Interviewer: How can a nanobody grip a surface that mixes oily side chains with backbone groups and glutamines that need hydrogen-bond partners once water is displaced? That is the problem at this site on an Actinomycetes thioredoxin.

The target sequence is: MATQTLTQQNFDEVITGNDVVLVDFWASWCGPCRSFAPTFEASSEKHTDVVHGKVDTEAEQGLAAAANIRSIPTIMAFREGVLVFAQPGALPPAALEDLVTQVKGLDMDEVRKQIAEQASAAE

The starting nanobody is: EVQLVESGGGLVQAGGSLRLSCAASGSTISGHAVGWYRQAPGKQRVVVASIGFNGFTLYSNSVKGRFTISRDNAKNTVYLQMNSLKPEDTAVYYCWLAINPYKMYWGQGTQVTVSS

Modelled complex:
């Protein structure tokens, strides 16, 4: 499955409607983003059960501002609608593979427990 | 609001060690993604290490085996233990924090200089 363009209109729907979503925040003027794009595309063709979304930060300035993106590329990973990983900077192919494996291996019952505990403690 | 303050940088000889700290205020670091990246003079920003939700870690190949990322939730602080330092590790090191649903927060950086 090829990469999917994410916009402010579809971002939340895609994130919440799919089990695993990886997001690449990028821009055409960004050299490291262009260098990373083949790695992200290859991952999307290998892991067809994972949504690989791309946010063009020039076209989606509102979404980028809401995320407070200050470095591109930035990679985010979502599992069952929950942000479970983020990293400013590109990933080498092996690290991107490891990220996919780690996200798929998360115990989401434990993740949801920790989120609930954080909400209580933040009072 | 949310603030990240790095410390622990400095000048060190090759082969030496440093421990960087990133103290967070305005939000907890528990259960969030946190990490470090660095930028050397005249170079692009590069990833160093990240901790995801539930504590899994990723390292760049250039630091794997030499650097260890950790966090102390009681102190609301992220650490980067840097061992076997090389001159190519010279850079400004920045911490970052990602909070659900998808907002990033960034530190101002701490300088690490490794002399040969």

Designer: Every structure here, and every verdict on binding, is computed rather than measured. Numbering runs sequentially along each chain, not by an antibody scheme. Mutated residues are always the binder's, and the partners they touch are the target's. Each design is built from the running best and compared with it.

Interviewer: Take Tyr102→Glu. This CDR3 tyrosine sits among the target's Phe11, Leu63, Ala66, Ala67, Met76 and Phe78.

Designer: Predicted affinity falls sharply, and no reliable binding arrangement emerges. A carboxylate probably pays too much to shed its water in such a hydrophobic pocket.

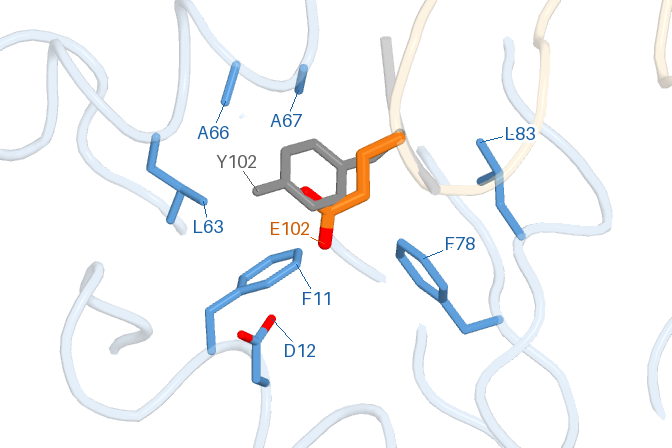
Tyr102→Glu near target Phe11, Leu63 and Phe78, with the old side chain gray, the new one orange and target residues blue. Dashes in these pictures mark polar contacts in a single prediction; the description keeps to bonds found in a majority of the models.

Interviewer: What about Gly52→Leu in CDR2, where glycine only grazes Val84 and Phe85?

Designer: Predicted affinity rises, making this the running best. Leucine reaches the target's Phe85, Leu99 and Gln102, plausibly filling vacant space, although binder Phe56 gives up its own contacts with the first two.

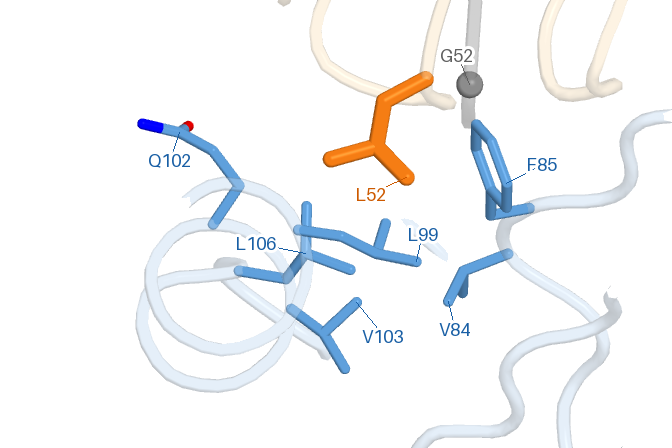
Gly52→Leu beside target Phe85, Leu99 and Gln102.

Interviewer: In CDR1, Thr28 rests against the target's Gln118. How does Thr28→Val fare?

Designer: It is strongly disfavored by the calculation, and the binder's placement becomes uncertain. That modest contact does not explain so large an effect.

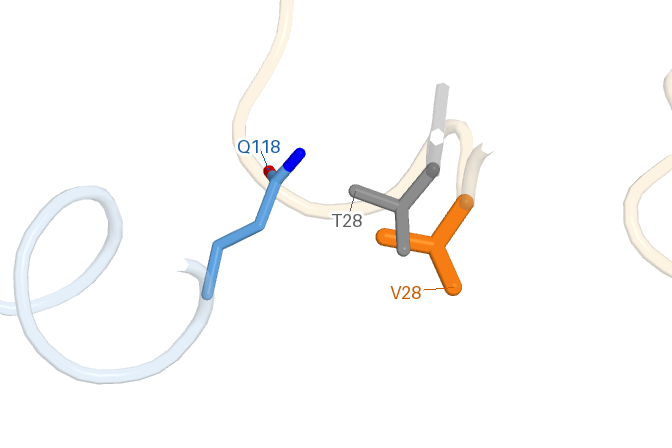
Thr28→Val next to target Gln118.

Interviewer: And Leu58→Tyr, at a CDR2 position touching Phe85?

Designer: The modelled interaction gets much weaker. Tyrosine meets the target's Ala95 instead, and binder Ser50 also loses contact with Phe85. The larger ring may not fit where leucine does.

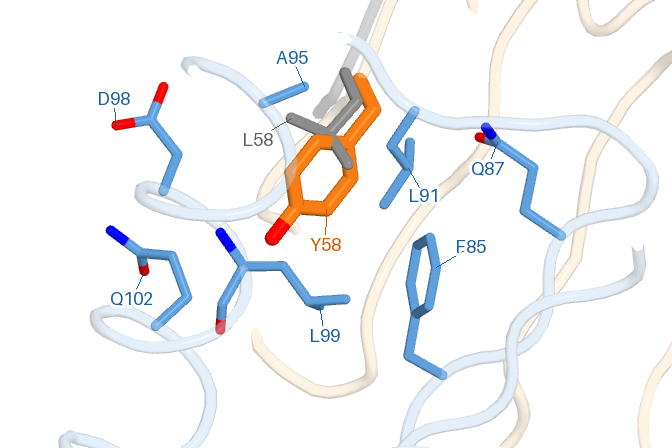
Leu58→Tyr with target Phe85 and Ala95.

Interviewer: Phe56, also in CDR2, now lies against the target's Asp98 and Gln102. What does Phe56→Tyr do?

Designer: It is predicted to weaken binding greatly. The ring keeps Gln102 but loses Asp98, and binder Ser50 again parts from Phe85. Accommodating the hydroxyl may shift the loop.

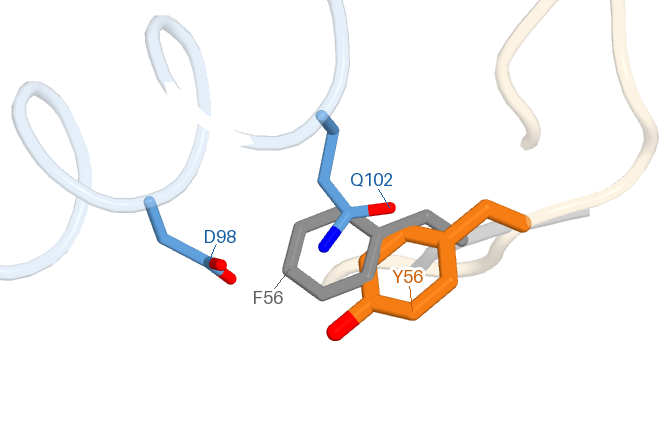
Phe56→Tyr beside target Asp98 and Gln102.

Interviewer: Consider Gly26→Pro + Tyr102→Asn. The CDR1 glycine has no consistent partner, while the tyrosine occupies its hydrophobic pocket.

Designer: Predicted affinity decreases steeply, with no dependable model of the complex. Losing the ring is a likely cause, given the glutamate result, but proline could also distort CDR1.

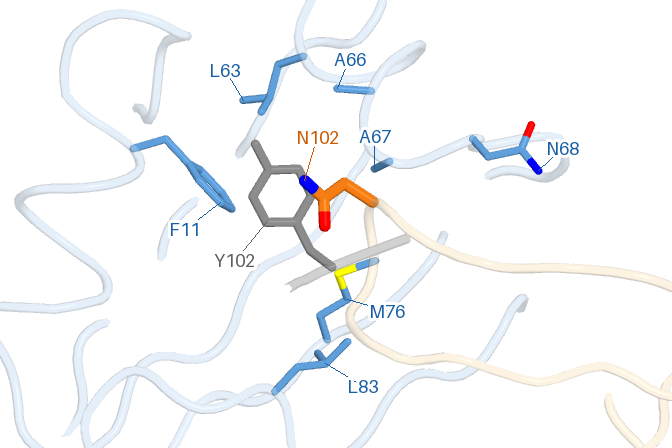
Tyr102→Asn, overlaid on the earlier design's pose, near target Phe11, Leu63 and Met76.

Interviewer: What happens with Leu58→Lys, replacing that same neighbor of the target's Phe85?

Designer: The calculation disfavors it heavily, and the binder finds no convincing position. A charged, flexible side chain is probably a poor substitute on this nonpolar patch.

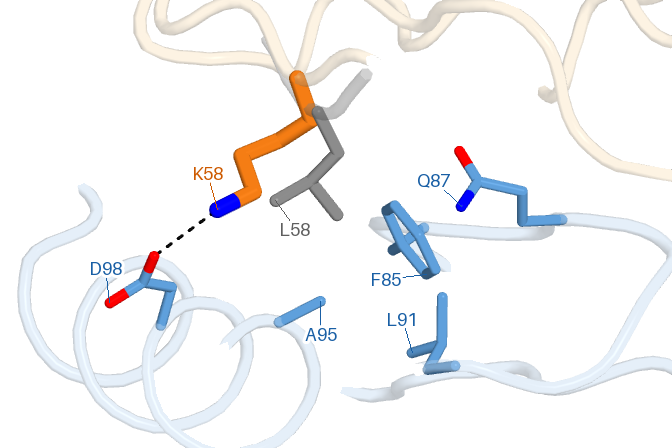
Leu58→Lys near target Phe85, Leu91 and Asp98.

Interviewer: How about Ile99→Asp + Asn100→Gln in CDR3? Isoleucine just brushes the target's Leu83, while asparagine rests on it and hydrogen-bonds to its backbone.

Designer: The pair is predicted to strengthen binding, and both join Leu52 in the running best. Glutamine keeps the Leu83 interactions and reaches Ile115, while aspartate stays peripheral. Binder Arg45 and Trp96 gain hydrogen bonds to the backbones of Arg70 and Ala86, respectively. Glutamine's extra length may help, but neither mutation can be credited alone.

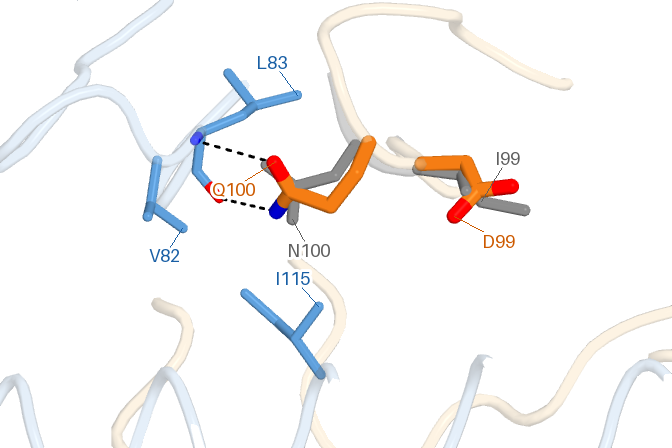
Ile99→Asp + Asn100→Gln with target Val82, Leu83 and Ile115.

Interviewer: Take Leu52→Gly + Phe56→Asn. The leucine touches Phe85, Leu99 and Gln102, and the phenylalanine touches Asp98 and Gln102.

Designer: Predicted affinity falls a long way. Asparagine hydrogen-bonds to Gln102, but binder Asn54 loses its bond there, and glycine hardly reaches the target. The loss of nonpolar bulk probably matters, though each mutation's share is unknown.

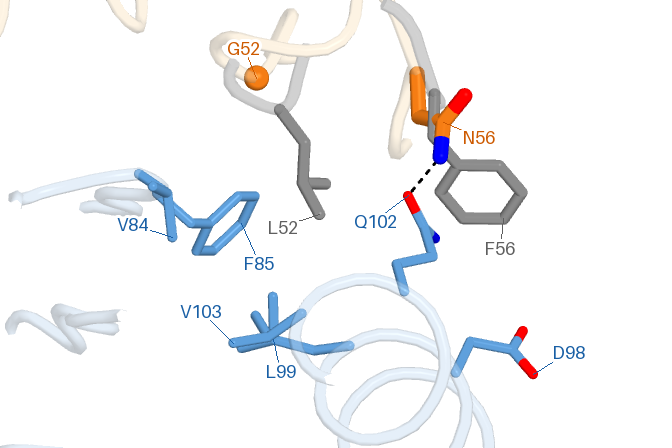
Leu52→Gly + Phe56→Asn near target Phe85, Leu99 and Gln102.

Interviewer: What of Gly31→Asp + Asn54→Gly? The CDR1 glycine's backbone hydrogen-bonds to Gln118, while the CDR2 asparagine bonds to Gln102 and touches Leu106.

Designer: The modelled interaction becomes far weaker. Aspartate lies against Gln114 and Gln118, the new glycine scarcely meets Leu106, and both hydrogen bonds disappear. Those losses or altered loop flexibility could be responsible.

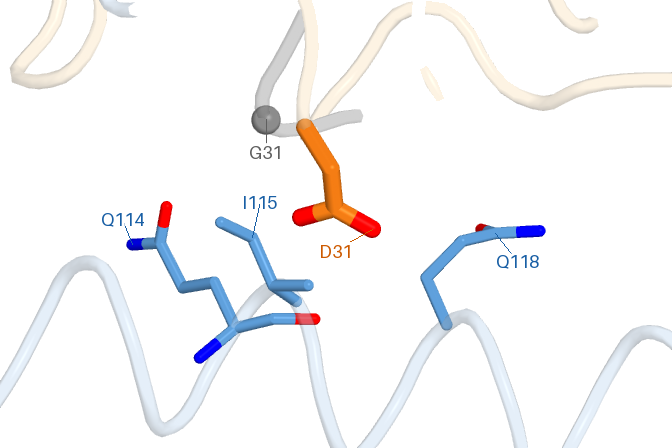
Gly31→Asp beside target Gln114, Ile115 and Gln118.

Interviewer: And Asn54→Asp + Leu58→Phe, changing that same asparagine along with the leucine on Phe85?

Designer: This design is strongly disfavored by the calculation. Aspartate keeps Leu106 but loses the Gln102 bond. Phenylalanine touches Phe85, Asp98 and Leu99, while binder Leu52 loses Leu99. The ring may gain contacts at its neighbors' expense, though the new charge could also hurt.

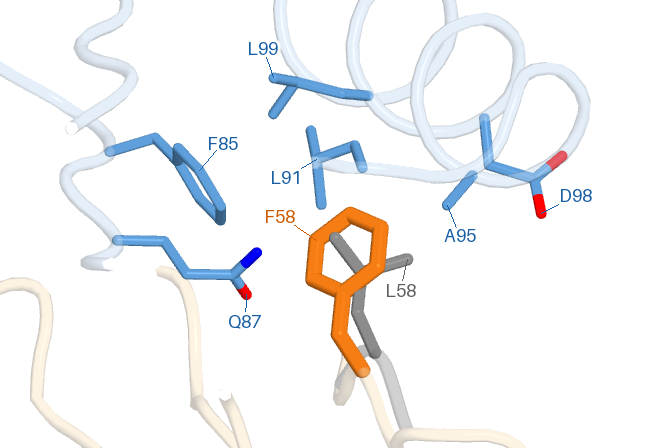
Leu58→Phe among target Phe85, Asp98 and Leu99.

Interviewer: Ala33 in CDR1 also touches the target's Phe85. What follows from Ala33→Val?

Designer: Predicted affinity is about the same, so alanine stays. Valine touches Val84 and Ala86 as well, which shows that extra contacts need not bring a computed gain.

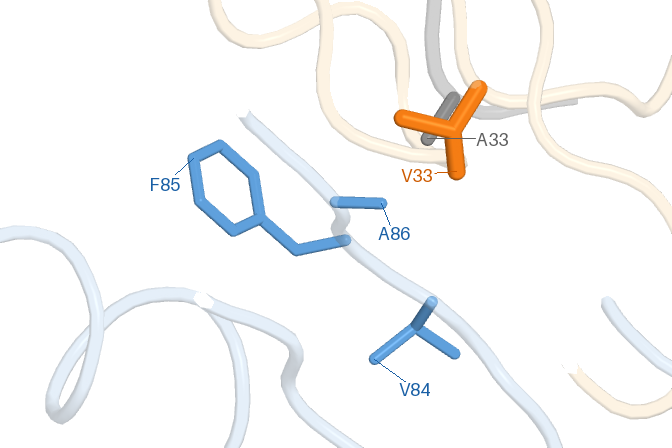
Ala33→Val against target Val84, Phe85 and Ala86.

Interviewer: Consider Phe53→Ile in CDR2. Phenylalanine contacts Val84, Val111, Gln114 and Ile115, and its backbone hydrogen-bonds to that of Val84.

Designer: Predicted affinity increases greatly, and this becomes the running best. Isoleucine preserves the backbone bond and the hydrophobic partners, dropping Gln114. Elsewhere, binder Val47 gains Pro88 and binder Ala98 gains Leu83, although binder Asn54 loses its Gln102 bond. The smaller, branched side chain may let the whole nanobody seat better.

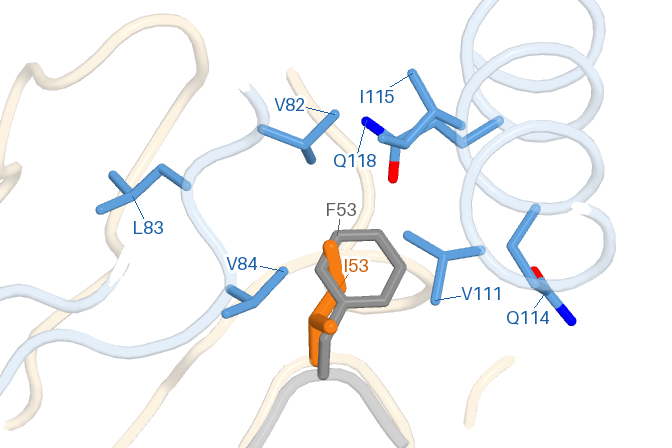
Phe53→Ile among target Val84, Val111 and Ile115.

Interviewer: What about Gln100→Ile + Met104→Lys in CDR3? Glutamine holds Leu83. Methionine touches Met76 and Ala86, while its backbone hydrogen-bonds to Ala67 and Asn68.

Designer: Together they are predicted to weaken binding severely, leaving no trustworthy pose. Isoleucine cannot make a side-chain hydrogen bond, and lysine brings charge to a nonpolar spot. Either could account for it.

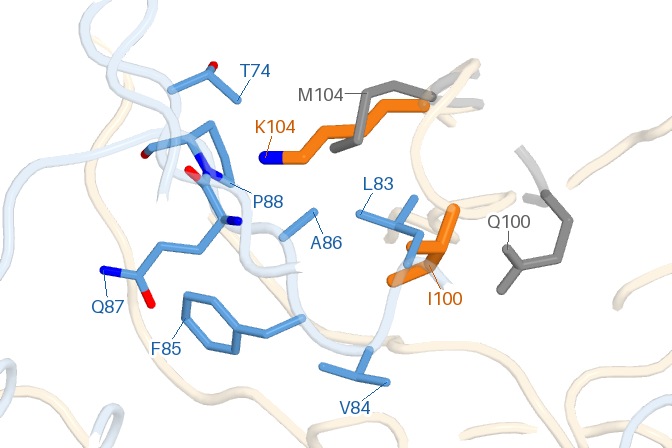
Gln100→Ile + Met104→Lys, overlaid on the earlier design's pose, near target Leu83 and Ala86.

Interviewer: Binder Gly31 now only skims Gln114, Ile115 and Gln118. How does Gly31→Thr compare?

Designer: The modelled interaction is essentially unchanged, and glycine is retained. Threonine makes fuller contact with those residues, with no evident benefit.

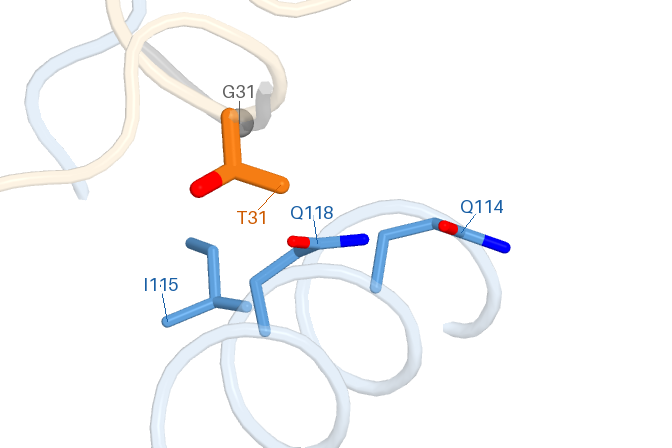
Gly31→Thr beside target Gln114, Ile115 and Gln118.

Interviewer: And Thr28→Leu? In the running best, this threonine hydrogen-bonds to Gln118.

Designer: Predicted affinity holds roughly level, so threonine stays. Leucine lies against Gln118 and Ala121, perhaps making up for the lost bond with a reach that valine lacks.

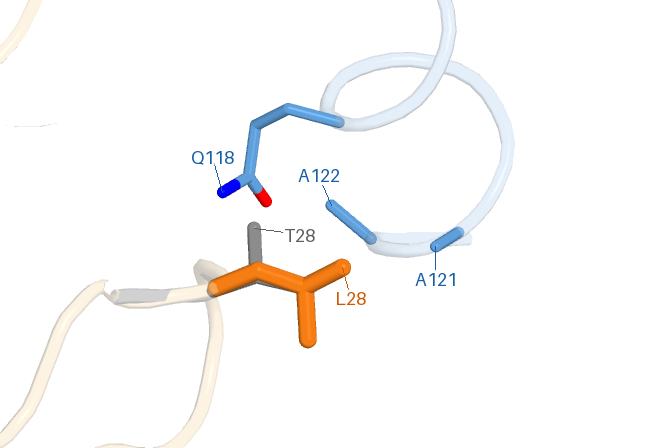
Thr28→Leu near target Gln118 and Ala121.

Interviewer: What does Met104→Arg do, at the methionine lying on Met76 and Ala86?

Designer: Predicted affinity falls steeply, and the complex cannot be modelled with confidence. These nonpolar surroundings probably accommodate a bulky charged group poorly, which would fit the lysine design too.

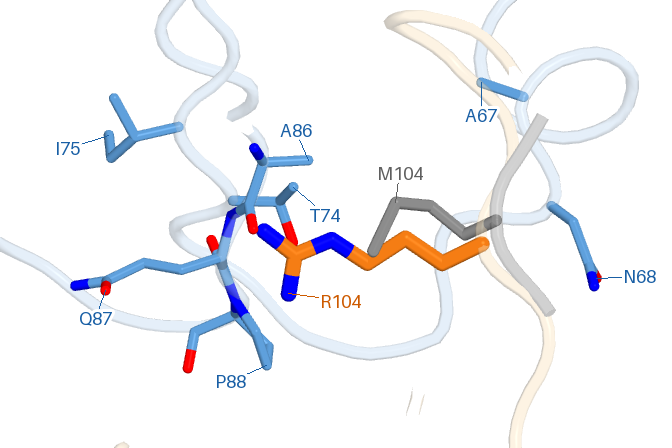
Met104→Arg, overlaid on the earlier design's pose, near target Ala67, Asn68 and Ala86.

Interviewer: Ser50 in CDR2 hydrogen-bonds to the target's Gln87. How about Ser50→Asp?

Designer: The modelled interaction gets weaker. Aspartate touches Phe85 and Gln87 without that bond, while binder Val47 loses Pro88 and binder Leu52 loses Leu99. A larger, charged group seems to unsettle the nearby packing.

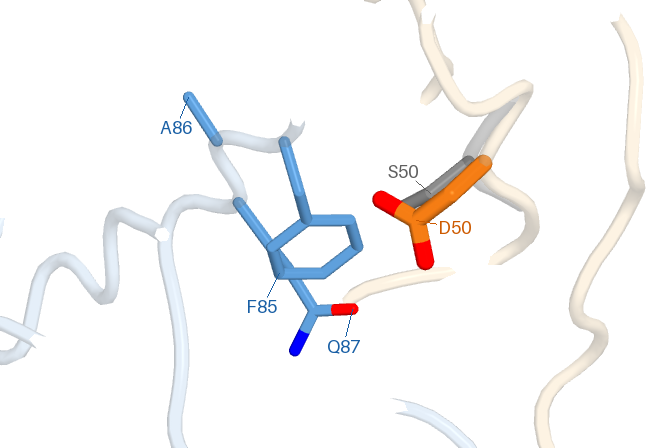
Ser50→Asp with target Phe85, Ala86 and Gln87.

Interviewer: And Leu58→Pro, where leucine still rests on Phe85?

Designer: The calculation disfavors it by a wide margin. Proline makes no lasting contact with the target, probably because it is too short or distorts the local backbone.

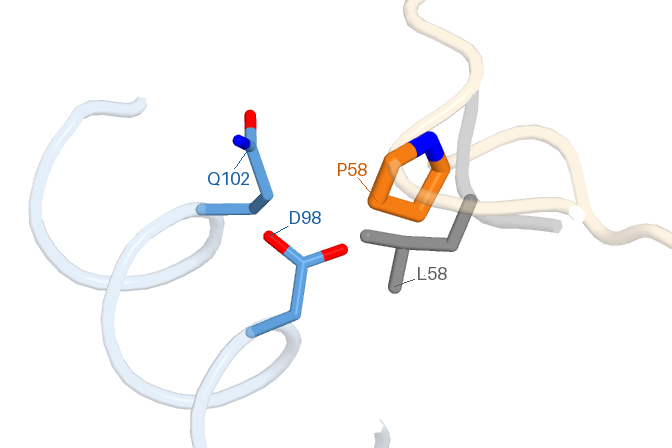
Leu58→Pro, with the old binder overlaid on the new pose, near target Asp98 and Gln102.

Interviewer: Which design is best overall?

Designer: The one carrying Gly52→Leu + Phe53→Ile + Ile99→Asp + Asn100→Gln. Its predicted affinity is far above the starting design's, and its interface is modelled with confidence.

Its sequence is: EVQLVESGGGLVQAGGSLRLSCAASGSTISGHAVGWYRQAPGKQRVVVASILINGFTLYSNSVKGRFTISRDNAKNTVYLQMNSLKPEDTAVYYCWLADQPYKMYWGQGTQVTVSS

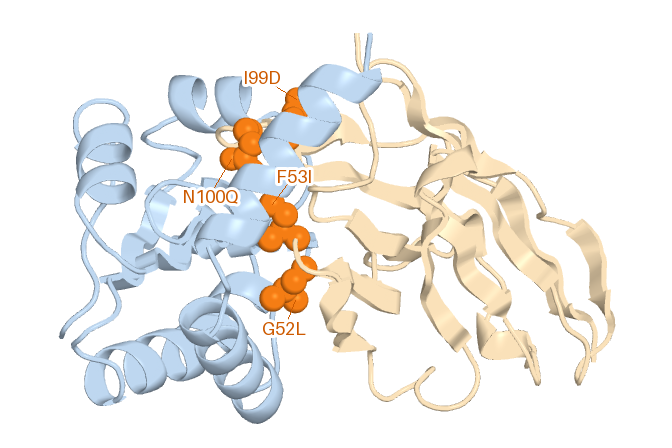
The final complex, with the target pale blue, the binder pale orange and side chains that differ from the start as orange spheres.

Interviewer: So what does this target want from a binder?

Designer: The predictions favor well-fitted nonpolar side chains around the target's strand from Leu83 to Pro88 and its neighboring helices, supported by hydrogen bonds to its backbone. In the binder's CDR2, that means leucines at 52 and 58 against Phe85, isoleucine at 53, phenylalanine at 56, and a small hydrogen-bonding serine at 50.

In CDR3, they favor tyrosine at 102 in the hydrophobic pocket, methionine at 104, and glutamine at 100 bonding to Leu83, though glutamine's advantage appears only together with aspartate at 99. Binder Trp96 and Trp106 add packing and bonds to the target's backbone, but no mutation tests them. CDR1 tolerates leucine at 28, threonine at 31 or valine at 33, without predicted gain.

The calculations argue against charge at binder positions 50, 58, 102 and 104, aromatic rings or proline at 58, tyrosine at 56, and valine at 28. Above all, they favor side chains whose shape suits the space available, since extra bulk alone is no guide to predicted affinity.